The target is the bacterial large ribosomal subunit protein bL21.

Target sequence: MYAVVKVAGVQVRVQEGDRVQVPRLPAEPGSQVQLSDVLLVSNQGQASIGSPTVAGASVEARVSSHGLRDKVIVFKMKRRKNYRRKRGHRQPFTELEIQKIVM

Starting minibinder sequence: EEEFFEIMFEAFADALGLDPREQREFARLVEEETGGNEDEEAIYAVMAKVAREFQARRRRRRRRG

A model of the two together, with the target as the first chain:
């Protein structure tokens, strides 16, 4: 069973017990958050498709930590001209521990 | 954005159990109906519509054997 949720403008696939990184949230580490923008739920071969969200669905998570990460997309593209000019653009993120997918 | 499309496409493909041929058809149908529109809400609406069409196909095959 998994869900796709929209969090802070991005879509993240989650399963119960997962740790996922999302764009930085204002919540403090250790706090509980409920993600209500559920776009899709897959349960044992049955898909619940949102219009645009799946009614009655939510995801309960706990904020584990915050951090900064480098943008990975730069390493996926081969750029001959500007390879040596490294841009220090850091992406603030929040790590969530996914506790429960509620339907 | 490219991340939106990849995430949602993979999620729909997996949730529906699409094989590679069905995945190509799903992607083609979405591209045709969105017509290059980059609005995430519009793209999602088309993806959801196409996904429901694939669900209907699977129900018919299961019942008819």
């Amino acid at each position: 069973m998994y869900a796709v949720v929209k969090v802070a403008g991005v879509q993240v696939r989650v399963q119960e017990g997962d740790r996922v990184q999302v764009p930085r949230l204002p919540a403090e580490p250790g706090s509980q958050v409920q993600l209500s923008d559920v776009l899709l739920v897959s349960n044992q071969g049955q898909a619940s498709i949102g219009s645009p969200t799946v009614a009655g669905a939510s995801v309960e998570a706990r904020v584990s930590s915050h951090g900064l990460r480098d943008k990975v997309i730069v390493f996926k593209m081969k750029r001959r001209k500007n390879y040596r000019r490294k841009r220090g653009h850091r992406q603030p993120f929040t790590e969530l521990e996914i506790q429960k997918i509620v339907m | 954005e490219e991340e939106f499309f990849e995430i949602m496409f993979e999620a729909f493909a997996d949730a529906l159990g699409l094989d590679p041929r069905e995945q190509r058809e799903f992607a083609r149908l979405v591209e045709e109906e969105t017509g290059g529109n980059e609005d995430e809400e519009a793209i999602y609406a088309v993806m959801a519509k196409v996904a429901r069409e694939f669900q209907a196909r699977r129900r018919r095959r299961r019942r008819r054997g």

All structures and binding outcomes described here are computational predictions, not measurements.

The first trial is F4Y, and the variant's predicted affinity for the target falls sharply. In the starting design, which remains the baseline, Phe4 of the binder's first helix lies against target Gln11. Tyrosine adds only a hydroxyl, yet the binder can no longer be placed reliably on the target. The site may tolerate a polar ring tip poorly.

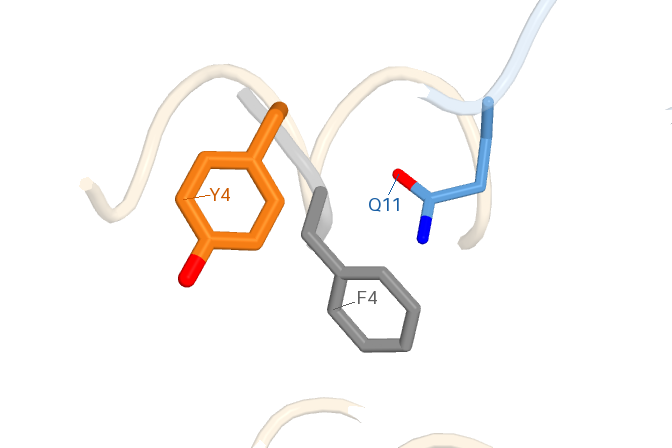
F4Y beside target Gln11, with the old side chain in gray, the new one in orange and the target in blue. Throughout, dashed lines are the polar contacts of just the one model drawn; only those that persist from model to model count as bonds in the text.

The A48L/R52N substitution is predicted to reduce affinity greatly. In helix 3, Ala48 grazes target Ile49 and Gly50, while Arg52 hydrogen-bonds to their backbone and to Ser51, and rests on Ile49. The variant has no dependable bound structure. Leucine may crowd a close approach, and asparagine is probably too short to replace arginine.

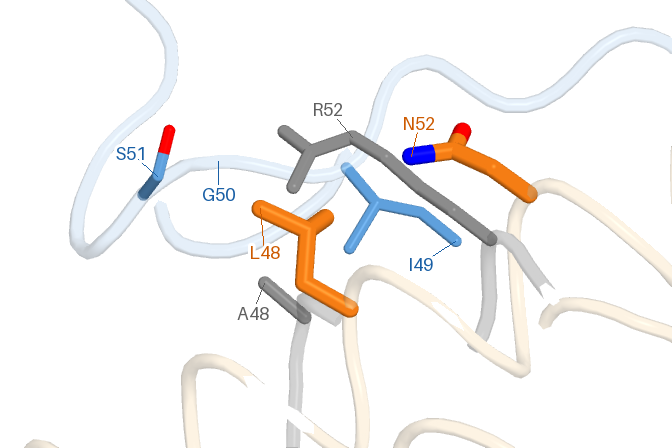
A48L/R52N with target Ile49, Gly50 and Ser51.

I7F/A27L is a predicted gain for binding and becomes the baseline. In helix 1, Ile7 packs only against target Gln11, whereas Phe7 covers Val4, Gln11, Val12 and Arg13. A broad, flat ring plausibly suits this stretch of sheet. Position 27, in helix 2, makes no lasting target contact as either residue, although a contribution from leucine cannot be excluded.

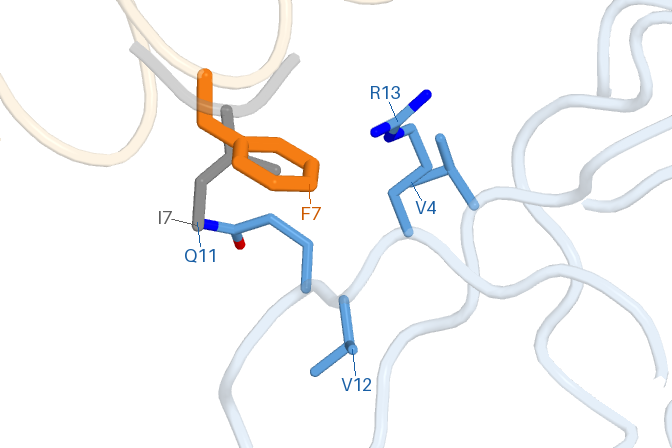
I7F with target Val4, Gln11, Val12 and Arg13.

E1R/F4M is expected to leave the binder holding the target less tightly. Position 1, at the N-terminus, has no stable partner before or after, and Met4 only brushes target Gln11, where the ring had packed. Farther away, binder Glu40 loses its salt bridge to target Lys6, and binder Tyr44 loses its hold on target Gly50. The pair may shift how helix 3 is seated.

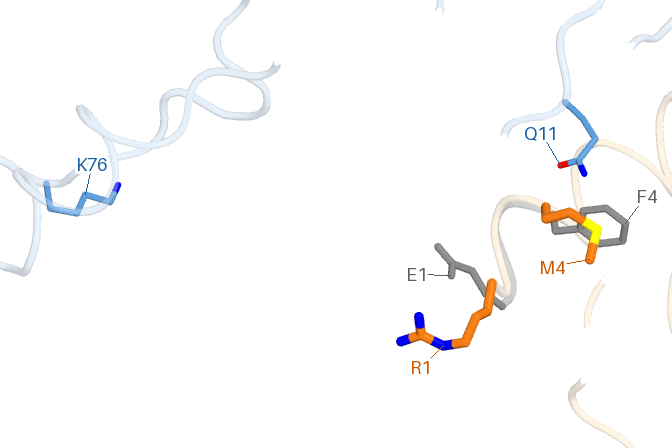
E1R/F4M with target Gln11 and Lys76.

For F7Q/A11D, the computed call is much worse. Glutamine removes the ring that spans the target's sheet, and aspartate puts a charge at position 11 of helix 1, whose backbone hydrogen-bonds to target Tyr2. No credible complex emerges. Burying a carboxylate near target Val4 and Leu40 would be costly, but either mutation could be responsible.

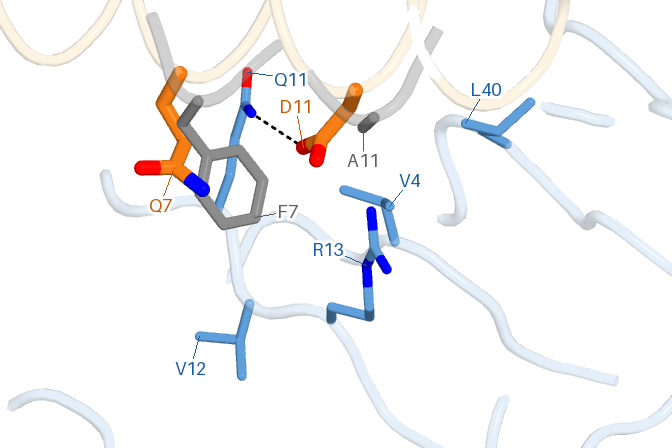
F7Q/A11D with target Val4, Gln11, Val12, Arg13 and Leu40.

The F7L/A11V variant's modelled affinity decreases steeply. Of the ring's target partners, Leu7 retains only Gln11. Val11 keeps the backbone hydrogen bond and adds packing against target Tyr2, Val4 and Leu40, but binder Met8 leaves target Leu39 and binder Glu40 parts from target Lys6. New contacts need not mean a better fit: valine may prop the helix away from the sheet even as leucine covers less of it.

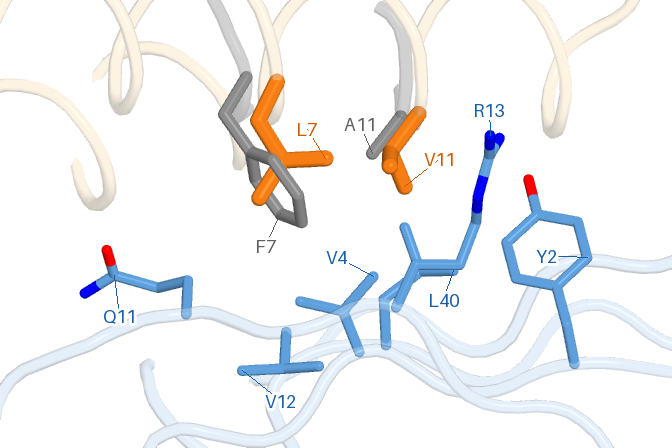
F7L/A11V with target Tyr2, Val4, Gln11, Val12, Arg13 and Leu40.

The R52K substitution reduces predicted affinity. Lysine preserves the charge, the packing on target Ile49 and the hydrogen bond to Ser51, but not the bonds to the backbone of Ile49 and Gly50. Binder Ala11, Asp14 and Ala15 also lose contacts with target Tyr2. This lone mutation suggests that the site needs more than a positive charge, namely the reach and multiple hydrogen-bond donors of arginine's guanidinium group.

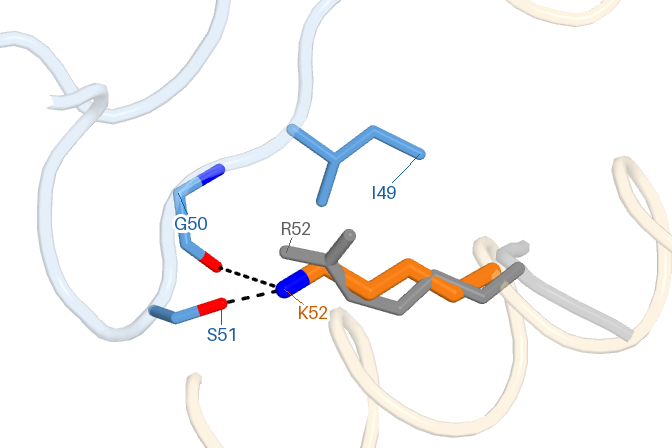
R52K with target Ile49, Gly50 and Ser51.

F12I/A48K is a heavy predicted loss for binding. In the baseline, Phe12 of helix 1 sits on target Leu40 and Ile49, and binder Ala48 just meets target Ile49 and Gly50. The variant's binding mode is too uncertain to interpret. Isoleucine may fail to span the nonpolar patch, and a long, charged lysine may not fit where alanine does.

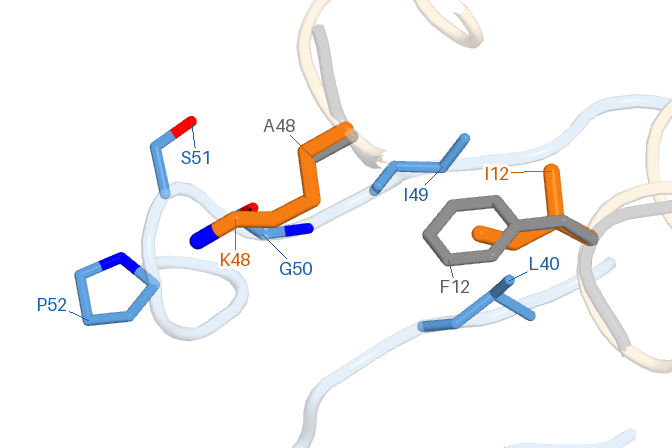
F12I/A48K with target Leu40, Ile49, Gly50, Ser51 and Pro52.

E3R/Q55G is predicted to leave the binder less tightly bound. Glu3, in the N-terminal loop, skims target Gln11, while Arg3 finds no steady partner. In helix 3, Gln55 hydrogen-bonds to the backbone of target Ala47 and leans on Ile49, and glycine does neither. Glycine also tends to destabilize helices, though this trial cannot separate its effect from that of the charge reversal.

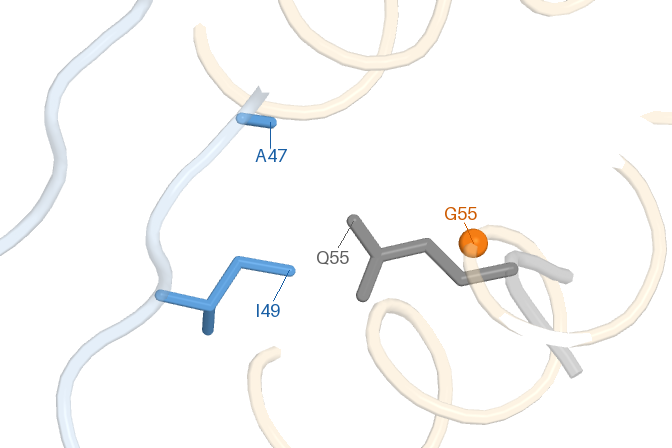
Q55G with target Ala47 and Ile49.

For E3S, the computed call is better, and the mutation joins the baseline. Serine, like glutamate, makes only glancing contact with target Gln11, and binder Met8 stops packing against that same residue. The contacts do not explain the improvement.

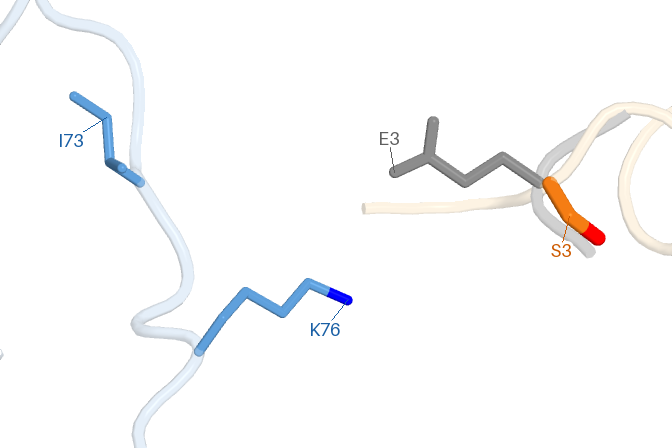
E3S with target Ile73 and Lys76.

The F7L/E40D variant's predicted affinity drops greatly. Leu7 again touches target Gln11 while giving up Val4, Val12 and Arg13. In helix 3, Asp40 keeps the charge of glutamate but loses the salt bridge to target Lys6, presumably because it is one methylene shorter. Both mutations conserve general chemical character while sacrificing reach, and either may account for the result.

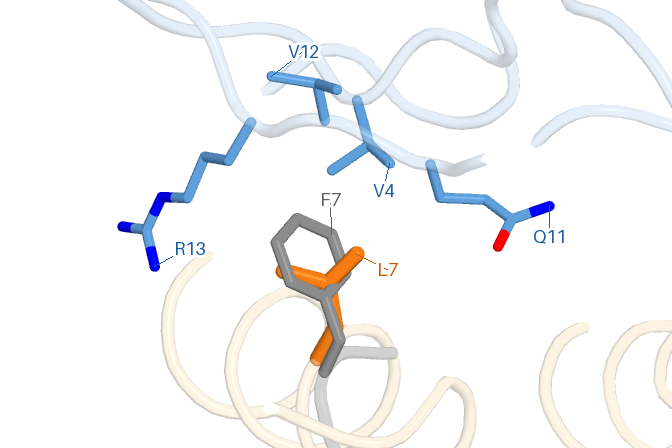
F7L with target Val4, Gln11, Val12 and Arg13.

The F12M/L16F substitution strongly reduces modelled affinity. Met12 holds on to target Ile49 but lets go of Leu40. At the end of helix 1, Phe16 packs against target Ala47 and Ile49, where leucine only grazed Ala47. Binder Tyr44 and Ala48 also settle onto target Ile49, as binder Gln55 loses its packing there. The added contact around Ile49 apparently cannot replace the original arrangement, in which one ring links it to Leu40.

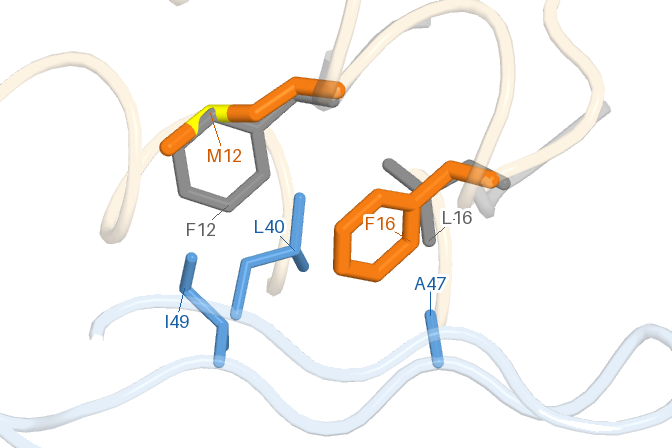
F12M/L16F with target Leu40, Ala47 and Ile49.

E1Q/E41A is a computed gain for binding, and both mutations enter the baseline. Gln1 lightly touches target Val72, where glutamate had no stable contact, and position 41 of helix 3 engages the target in neither form. So faint a contact explains little. Removing two negative charges from an acidic binder might help, as might alanine's preference for helices.

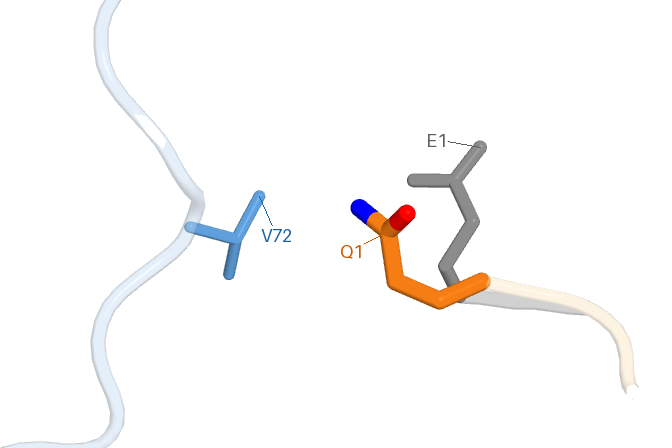
E1Q with target Val72.

A11S/A48L is expected to leave the binder far less tightly bound. Ser11 retains the backbone hydrogen bond to target Tyr2. Leu48 presses on target Pro52, where alanine had skimmed Ile49 and Gly50, and binder Leu16 gains contact with target Ile49. However, binder Met8 slips off target Leu39, and the salt bridges from binder Asp14 and Glu40 to target Arg13 and Lys6 break. Enlarging one or both alanines may tilt the binder on the sheet.

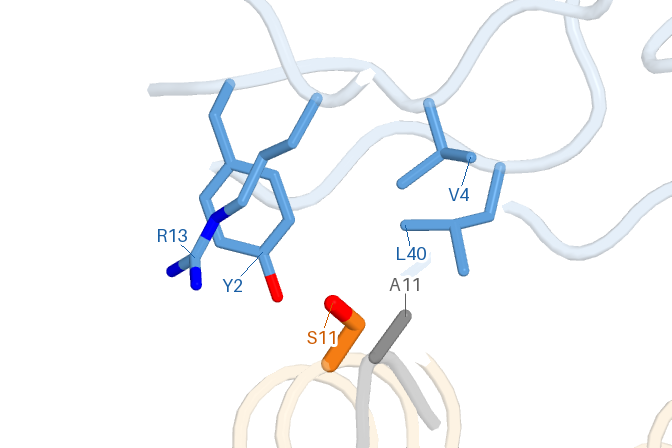
A11S with target Tyr2, Val4, Arg13 and Leu40.

For A42V/R63A, the computed call is no appreciable difference, and the baseline stands. Both positions lie in helix 3, and neither makes a persistent target contact before or after mutation, which is consistent with their tolerance of changes in size and charge.

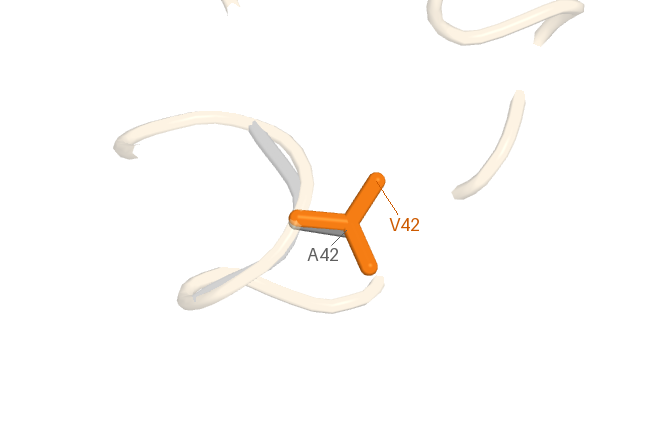
A42V, with no target residue near enough to be drawn.

The G17E variant's predicted affinity is essentially maintained, and the mutation is not carried forward. Gly17, in the loop after helix 1, has no steady target contact, and glutamate only just reaches target Gly45. A marginal touch that gives the carboxylate no charged partner would be expected to add little.

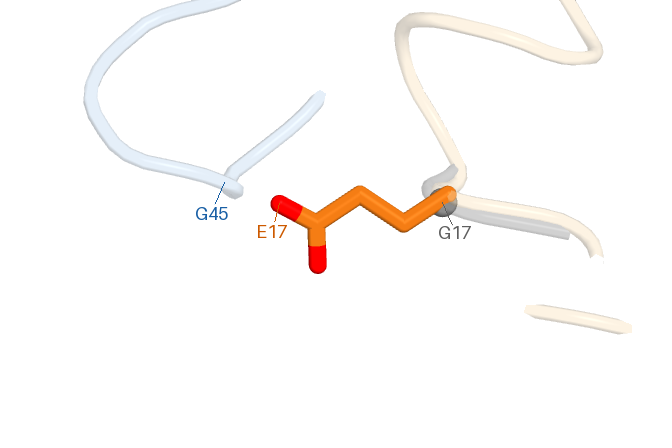
G17E with target Gly45.

The best design overall carries E1Q/E3S/I7F/A27L/E41A. It is predicted to bind far better than the starting design, and its interface is modelled with confidence.

Final sequence: QESFFEFMFEAFADALGLDPREQREFLRLVEEETGGNEDEAAIYAVMAKVAREFQARRRRRRRRG

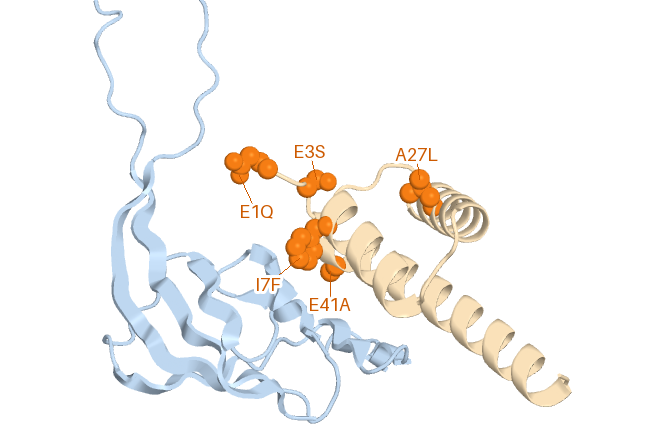
The final complex, with the target in pale blue, the binder in pale orange and the side chains that differ from the start as orange spheres.

Against bL21, the predictions favor a first helix that lays large nonpolar side chains across the target's strands. Binder Phe4 meets target Gln11, Phe7 covers target Val4 and Gln11 through Arg13, Met8 rests on target Val4 and Leu39, and Phe12 links target Leu40 and Ile49. Along the same helix, the backbones of Ala11 and Ala15 hydrogen-bond to target Tyr2, as does Asp14, which also pairs with target Arg13.

In helix 3, they favor long side chains with polar ends. Binder Glu40 reaches target Lys6, while Tyr44, Arg52 and Gln55 hydrogen-bond to the target's backbone at Leu39 and between Ala47 and Pro52. Near the binder's N-terminus, neutral polar residues appear preferable to glutamate at positions 1 and 3, although only Ser3 is tested alone.

The clearest things to avoid, each isolated by a single mutation, are tyrosine at binder position 4 and lysine at position 52. The paired mutations also argue against replacing Phe7 or Phe12, shortening Glu40, removing the side chain of Gln55, or enlarging Ala11 or Ala48, even when the larger residue makes new contacts of its own.